Biochemist: The target is the flagellar protein FliS from Sporosarcina: MYIKRAIEVYQTTASTTTPTIDSIIQLLNEMSSLLSETQATTERVANPDVTEPLKKLQYVLFELMGVVDQRSEEGKRLVLQYVVINQSLLTVQLHKYYELLPEIREQLDQLAEAWSEARQNQRRERFTTNSL

The starting minibinder is: SELNILKNAIKAYKELIEKTDDAKEKLEALELYLKFLKIFLKISDDEEVKKIVREAEKEVKEAEKEVEEEIEQ

In silico complex, binder last:
């Protein structure tokens, strides 16, 4: 339900620049994959340089935040969730608190799952309406 | 509490920028900071945040000039 409202918020912004649900899910999965690679590096290398992957993740987060209609309560909550994830990335970058990486991955995976559920519900709703 | 989360992120970006010595990397950190502040402004619509945004825009401009000068050298 929460993500269903976020889809509606995305769809009410400028249509030519609004990402599709599939694009959002793909970005979140790619971010999770990049964090998995980054985590593996921190476990393998004594002084890992994680600056570039964490910076890339922040750019993607800001793109996701930028297309949300923040005027709605649901849009504001979604942006704040992205902000919390971004804060965790900064904590890793500044203080090398690599223990956060699995938690960040879990948050991204939960978001991707919520978007996937919202997409599936939208498809079911469309078929139900058309069957009459 | 959501305001505190946003203000902690501002503090973290300022720390990152201060720790960065390379002009190009400093510009990239400042650009991320400015992007964050503009999102924060949309949430809060606060006059104090508008002032911080204008200050950050000046810092980005100065950092852009510094990067341009290093390339020309």
């Amino acid at each position: 339900m929460y993500i269903k409202r976020a889809i509606e918020v995305y769809q009410t912004t400028a249509s030519t620049t609004t990402p599709t649900i599939d694009s959002i899910i793909q970005l979140l999965n790619e971010m999770s994959s990049l964090l998995s690679e980054t985590q593996a590096t921190t476990e393998r290398v004594a002084n890992p340089d994680v600056t570039e992957p964490l910076k890339k993740l922040q750019y993607v987060l800001f793109e996701l935040m930028g297309v949300v209609d923040q005027r709605s309560e649901e849009g504001k909550r979604l942006v704040l969730q992205y902000v919390v994830i971004n804060q965790s990335l900064l904590t890793v970058q500044l203080h090398k608190y690599y223990e956060l990486l699995p938690e960040i991955r879990e948050q991204l995976d939960q978001l991707a799952e919520a978007w996937s559920e919202a997409r599936q519900n939208q498809r079911r709703e469309r078929f139900t309406t058309n069957s009459l | 509490s959501e305001l505190n989360i946003l203000k902690n992120a501002i503090k973290a970006y300022k720390e990152l920028i201060e720790k960065t010595d390379d002009a190009k990397e400093k510009l990239e950190a400042l650009e991320l900071y400015l992007k964050f502040l503009k999102i924060f402004l949309k949430i809060s619509d606060d006059e104090e945040v508008k002032k911080i945004v204008r200050e950050a825009e000046k810092e980005v401009k100065e950092a852009e000039k510094e990067v341009e000068e290093e390339i020309e050298q």

Structural biologist: All structures here, and all verdicts on whether a change helps, hurts or preserves binding, are computed rather than measured.

Biochemist: Binder Glu15, in the first helix, rests against target Leu94. Is p.Glu15Arg likely to harm binding?

Structural biologist: Yes, it is predicted to be harmful, so the starting design remains our reference. Arginine still reaches Leu94. The charge reversal may be unwelcome, but the contacts don't explain the loss.

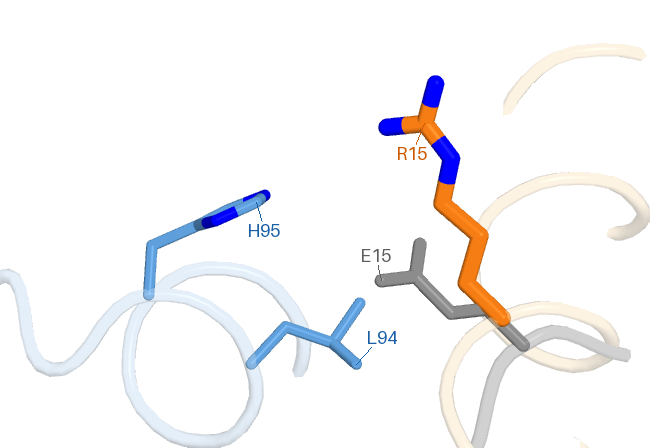
The p.Glu15Arg change beside target Leu94 and His95, with the old side chain gray, the new one orange and target residues blue. The close-ups each come from a single predicted structure, whose polar contacts are dashed; the text goes by what most predictions agree on, which may be fewer bonds.

Biochemist: In the second helix, Asp would replace binder Glu28, which forms a salt bridge with target Lys55. Can p.Glu28Asp be regarded as beneficial?

Structural biologist: Yes, a benefit is predicted, and this mutant becomes the reference. Aspartate keeps the bridge and also nestles against Lys55, although binder Ile39 loses target Phe62. The shorter side chain probably holds the charge pair more snugly.

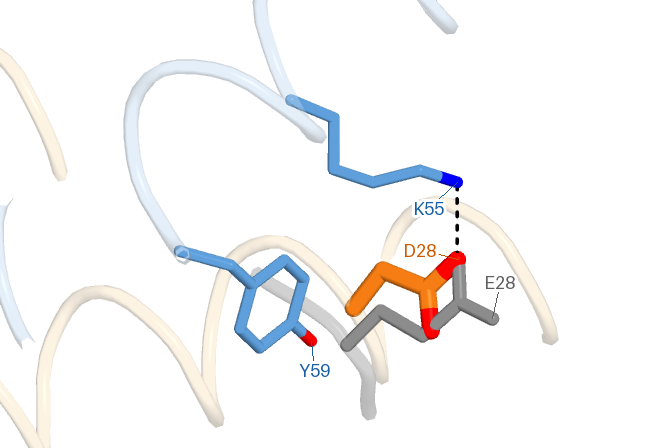
The p.Glu28Asp change with target Lys55 and Tyr59.

Biochemist: Binder Ile5 grazes target Leu80 and Val83, Ala9 grazes Gln87, Ala12 meets Leu90, and Glu15 meets Leu94. What affinity change is expected from p.Ile5Ala, p.Ala9Lys, p.Ala12Met and p.Glu15Tyr together?

Structural biologist: A large predicted decrease, with no reliable placement of the binder. Long side chains replacing the alanines might crowd the interface, but no single change can be blamed.

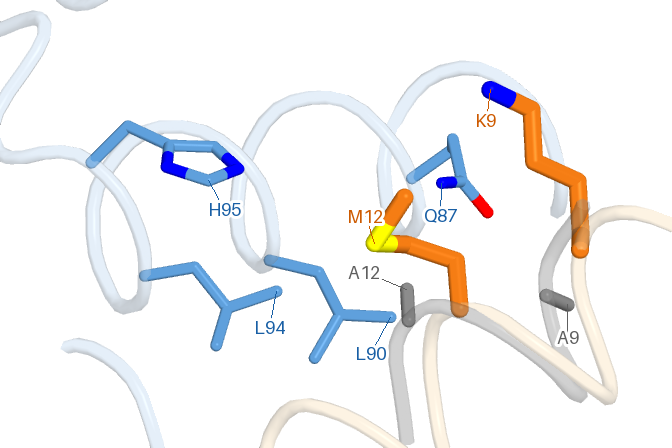
The p.Ala9Lys and p.Ala12Met changes, laid onto the reference pose, near target Gln87, Leu90 and Leu94.

Biochemist: With Asp28 in place, binder Glu15 still touches target Leu94. How would p.Glu15Arg change the interaction now?

Structural biologist: It is predicted to weaken it greatly, leaving no trustworthy bound arrangement. Arginine fares badly in both backgrounds, suggesting that its charge or length is unsuitable here.

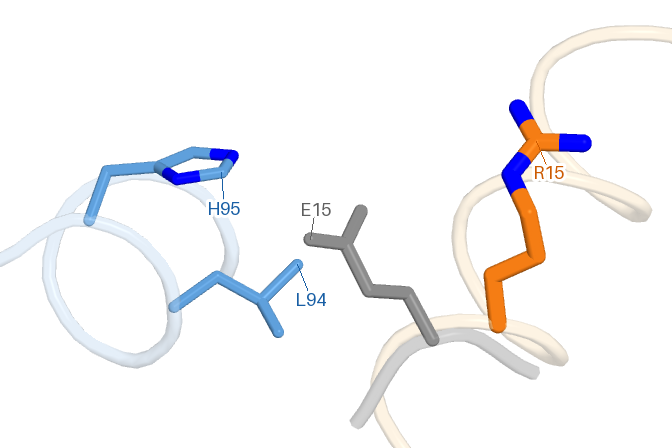
The p.Glu15Arg change, laid onto the reference pose, beside target Leu94 and His95.

Biochemist: Binder Tyr13 hydrogen-bonds to target Gln58 and Asn86 and leans on Leu90. How does p.Tyr13Gln affect the thermodynamic favourability of binding?

Structural biologist: It falls steeply in the prediction, and the binding position becomes uncertain. Glutamine can form hydrogen bonds, but probably cannot match a rigid ring that covers leucine while delivering a hydroxyl to distant partners.

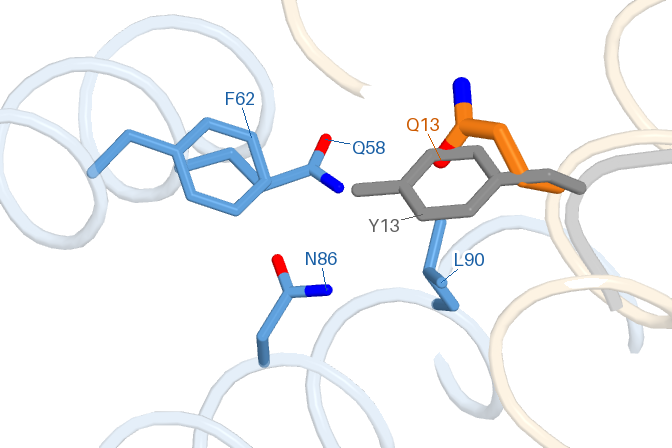
The p.Tyr13Gln change among target Gln58, Asn86 and Leu90.

Biochemist: Binder Asp28 sits against target Lys55 and pairs with its charge. Does p.Asp28Gln leave affinity intact?

Structural biologist: No, predicted affinity drops. A hydrogen bond replaces the salt bridge, while binder Leu16 loses target Gln93 and binder Lys35 loses target Tyr59. Lys55 apparently prefers a negative partner to a neutral amide.

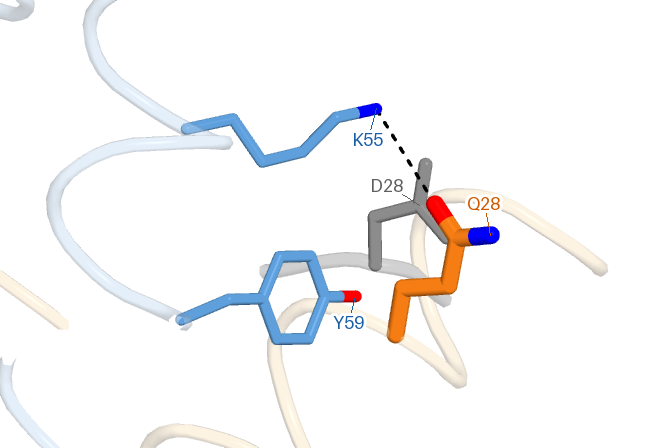
The p.Asp28Gln change with target Lys55 and Tyr59.

Biochemist: Binder Ala9 skims target Gln87, Ala12 meets Leu90, Glu25 has no stable partner, and Leu32 lies against Gln58, Tyr59 and Phe62. Is combining p.Ala9Leu, p.Ala12Glu, p.Glu25Lys and p.Leu32Ile likely to be harmful?

Structural biologist: Yes, severely, by prediction. The binder shifts. Its Leu9 reaches target Val84 and Gln87, Glu12 hydrogen-bonds to Gln87, and Lys25 brushes Leu94 and Lys96. However, Ile32 retains only Gln58, and Tyr13 loses its bond to that residue. The new contacts seemingly cannot repay those losses.

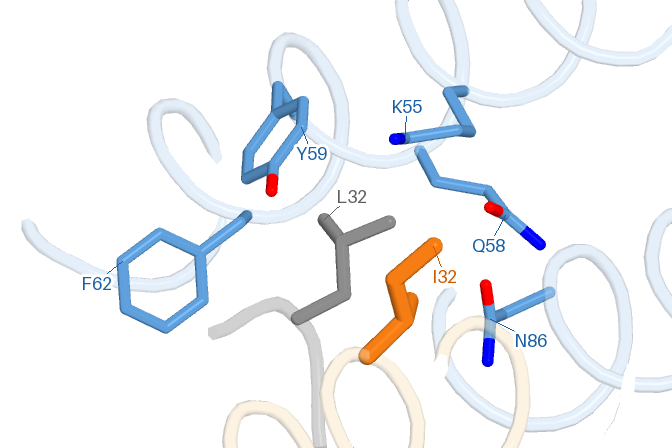
The p.Leu32Ile change near target Gln58, Tyr59 and Phe62.

Biochemist: Binder Glu15 and Leu16 share target Leu94, with Leu16 also touching Gln93. Binder Leu32 and Phe36 share target Phe62, with Phe36 also touching Val83. Would p.Glu15Arg, p.Leu16Pro, p.Leu32Val and p.Phe36Leu jointly benefit engagement?

Structural biologist: No, they are predicted to be very detrimental, and no convincing complex emerges. Arg15 already does badly alone; proline could also disrupt the first helix, and the smaller hydrophobic residues could leave gaps.

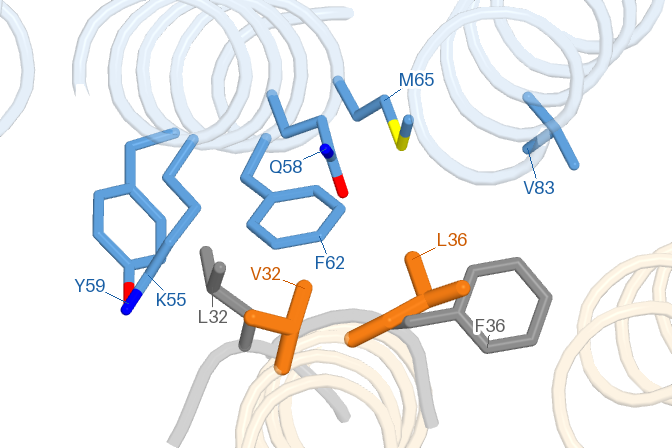
The p.Leu32Val and p.Phe36Leu changes near target Tyr59, Phe62 and Val83.

Biochemist: Binder Glu2 pairs with target Lys76 and touches Leu80, Leu32 covers Gln58, Tyr59 and Phe62, Ile39 meets Met65, and Ile43 meets Lys76 and Val79. What is expected of p.Glu2Arg, p.Leu32Lys, p.Ile39Trp and p.Ile43Thr together?

Structural biologist: A large decrease in predicted affinity, without a dependable docking position. Arginine might repel target Lys76, lysine might bury a charge, and tryptophan might not fit, but these possibilities are not separated.

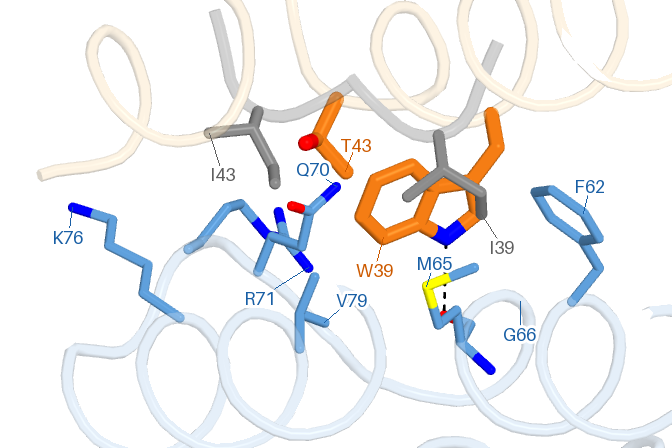
The p.Ile39Trp and p.Ile43Thr changes near target Met65, Lys76 and Val79.

Biochemist: Binder Glu31 hydrogen-bonds to target Tyr59. How would p.Glu31Leu alter the interaction?

Structural biologist: It is expected to weaken it. Leucine only brushes Tyr59, and although binder Ile39 regains target Phe62, that apparently doesn't replace the hydrogen bond.

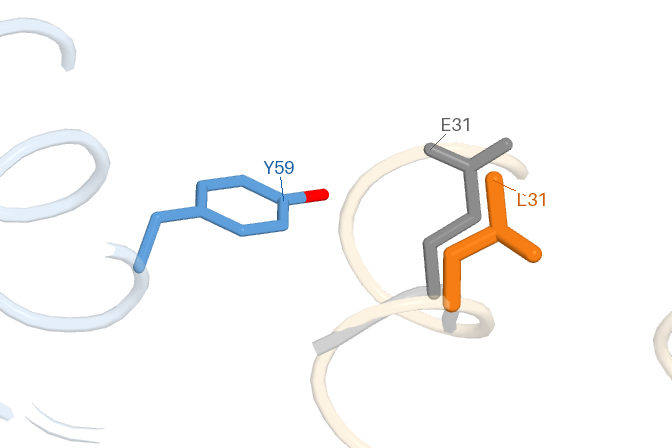
The p.Glu31Leu change beside target Tyr59.

Biochemist: Binder Phe40 lightly touches target Leu80. What does p.Phe40Tyr do to the favourability of binding?

Structural biologist: It is essentially unaffected in the prediction, so we keep phenylalanine. Tyrosine makes the same glancing contact, and its hydroxyl seems to find no target partner.

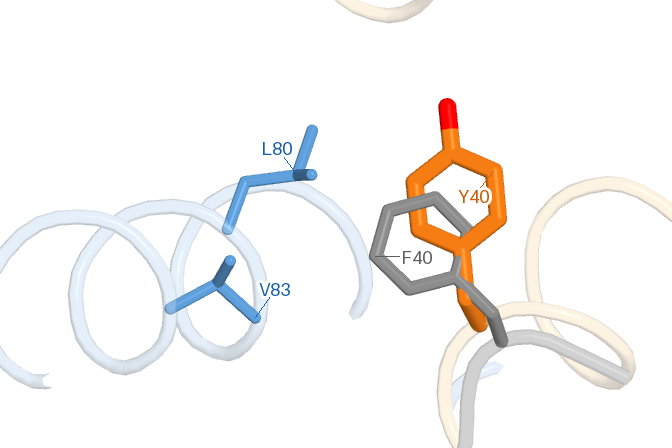
The p.Phe40Tyr change near target Leu80 and Val83.

Biochemist: Binder Glu15 touches target Leu94, Glu31 bonds to Tyr59, Lys35 lies along Tyr59 and Phe62, and Ile39 meets Met65. Does affinity survive p.Glu15Gln, p.Glu31Ala, p.Lys35Gln and p.Ile39Val together?

Structural biologist: No, predicted affinity drops sharply. Gln15 and Val39 keep their partners, but positions 31 and 35 both release target Tyr59, and binder Tyr13 loses its bond to target Gln58. These losses plausibly outweigh a new salt bridge between binder Asp45 and target Lys76.

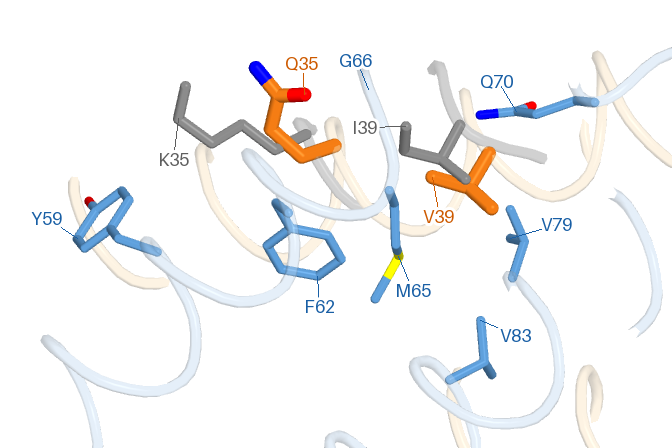
The p.Ile39Val and p.Lys35Gln changes near target Tyr59, Phe62 and Met65.

Biochemist: Binder Ala12 sits against target Leu90. Is p.Ala12Ser likely to hurt binding?

Structural biologist: No, it is predicted to help, and this mutant becomes the reference. Serine keeps the Leu90 contact and hydrogen-bonds to target Gln87. It probably succeeds by adding a polar bond with little extra bulk.

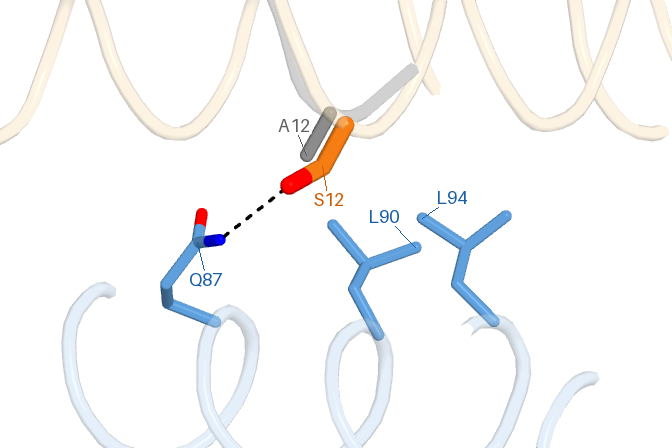
The p.Ala12Ser change with target Gln87, Leu90 and Leu94.

Biochemist: Besides that Ser12, binder Tyr13 bonds to target Gln58 and Asn86, Glu31 now just grazes Tyr59, and Phe36 contacts Phe62 and Val83. Can p.Ser12Met, p.Tyr13Leu, p.Glu31Phe and p.Phe36Leu together count as beneficial?

Structural biologist: No, the predicted effect is strongly detrimental. Met12 spreads across target Gln87, Leu90, Thr91 and Leu94, Leu13 touches Leu90, Leu36 keeps its partners, and Phe31 finds none. Yet the hydrogen bonds from binder positions 9, 12 and 13 disappear. Extra hydrophobic contact seems a poor substitute.

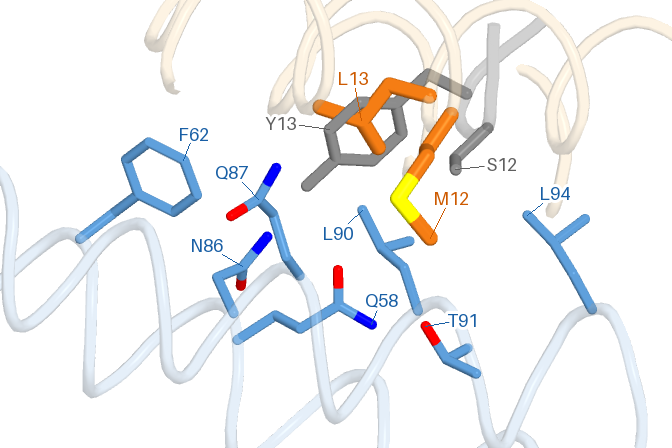
The p.Ser12Met and p.Tyr13Leu changes near target Gln58, Asn86, Gln87 and Leu90.

Biochemist: Binder Asn8 makes only fleeting contact with target Gln87. What affinity change is expected for p.Asn8Asp?

Structural biologist: A large computed decrease. Aspartate has no lasting partner and the binder moves: despite some new contacts, its Ser12 loses target Gln87 and Leu90, and its Glu2 loses Leu80. The added charge may trigger this, though the contacts don't show how.

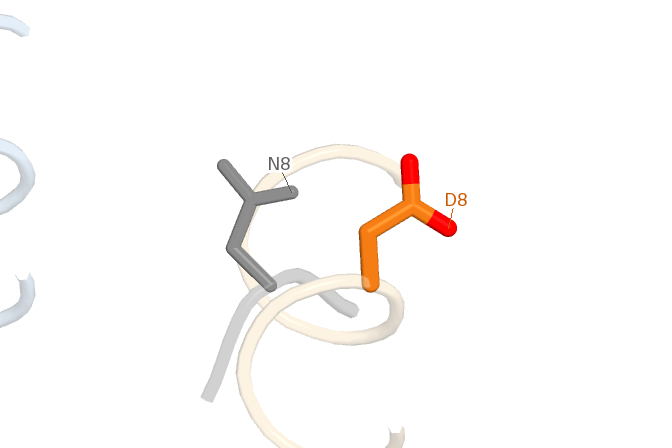
The p.Asn8Asp change, with the old binder laid onto the new pose and no target residue close enough to draw.

Biochemist: Binder Ile5 skims target Leu80, Val83 and Val84, Ala29 has no regular partner, Lys35 lies along Tyr59 and Phe62, and Ile39 meets Met65. How would p.Ile5Met, p.Ala29Tyr, p.Lys35Asn and p.Ile39Ala together change the interaction?

Structural biologist: They are predicted to strengthen it, and all are carried into the new reference. Met5 settles onto target Leu80 and Val84, Tyr29 reaches Thr51 and Lys55, Asn35 keeps Tyr59 and Phe62, and Ala39 touches both Phe62 and Met65. Binder Ile43 gains target Gln70, and binder Glu25 no longer sits near the like-charged target Glu52. Asp28 loses some contact with Lys55 but keeps its bridge. Filling gaps while trimming bulk may seat the helices better, though no change earns individual credit.

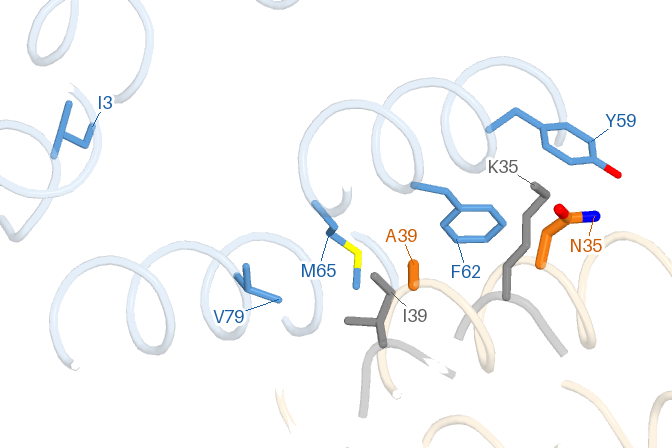
The p.Ile39Ala and p.Lys35Asn changes near target Tyr59, Phe62 and Met65.

Biochemist: Binder Asn8 still grazes target Gln87. How does p.Asn8Leu affect the favourability of binding?

Structural biologist: It is predicted to stay about the same, so asparagine remains. Leucine makes fuller contact with Gln87, apparently for little gain. Given the aspartate result, this position may tolerate bulk better than negative charge.

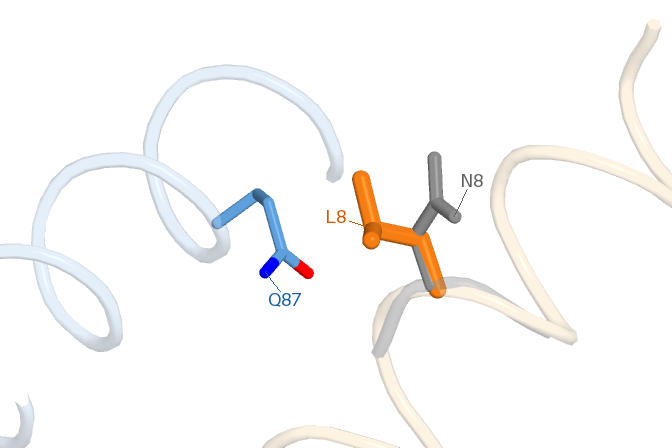
The p.Asn8Leu change beside target Gln87.

Biochemist: Binder Leu32, Phe36 and Ala39 surround target Phe62, and Lys42 touches Gln70. Do p.Leu32Ala, p.Phe36Tyr, p.Ala39Asp and p.Lys42Arg together leave affinity intact?

Structural biologist: No, predicted affinity plunges, and the binder cannot be placed with confidence. Removing leucine's bulk while bringing a hydroxyl and a charge near Phe62 probably spoils this hydrophobic patch.

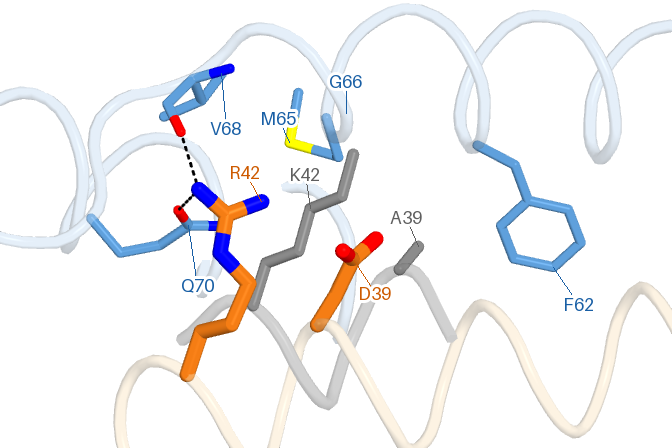
The p.Lys42Arg and p.Ala39Asp changes near target Phe62, Met65 and Gln70.

Biochemist: Which design comes out best overall?

Structural biologist: The one carrying p.Ile5Met, p.Ala12Ser, p.Glu28Asp, p.Ala29Tyr, p.Lys35Asn and p.Ile39Ala. It is predicted to bind far better than the start, with a confidently modelled interface: SELNMLKNAIKSYKELIEKTDDAKEKLDYLELYLNFLKAFLKISDDEEVKKIVREAEKEVKEAEKEVEEEIEQ

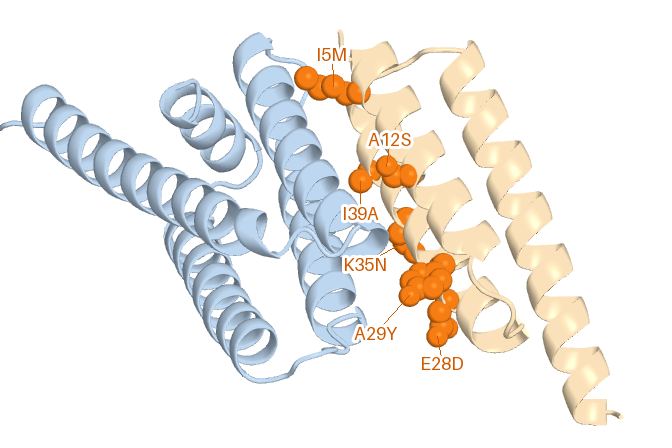
The whole final complex, with the target pale blue, the binder pale orange and side chains differing from the start as orange spheres.

Biochemist: What does this target want from a binder?

Structural biologist: The predictions favor hydrophobic cover supported by well-placed polar bonds. On the first helix, they favor Tyr13 bonding to target Gln58 and Asn86, a small hydroxyl at position 12 for Gln87, and Glu15 and Leu16 against Leu94. On the second, they favor a short acid at 28 for target Lys55, a hydrogen-bond partner at 31 for Tyr59, and Leu32 and Phe36 around Phe62, although that pair is only ever changed alongside other residues. Met5, Tyr29, Asn35 and Ala39 are favored as a group.

They disfavor arginine at binder position 15, aspartate at 8, glutamine at 13 or 28, leucine at 31, and combinations that trade away hydrogen bonds or bring charge against target Phe62.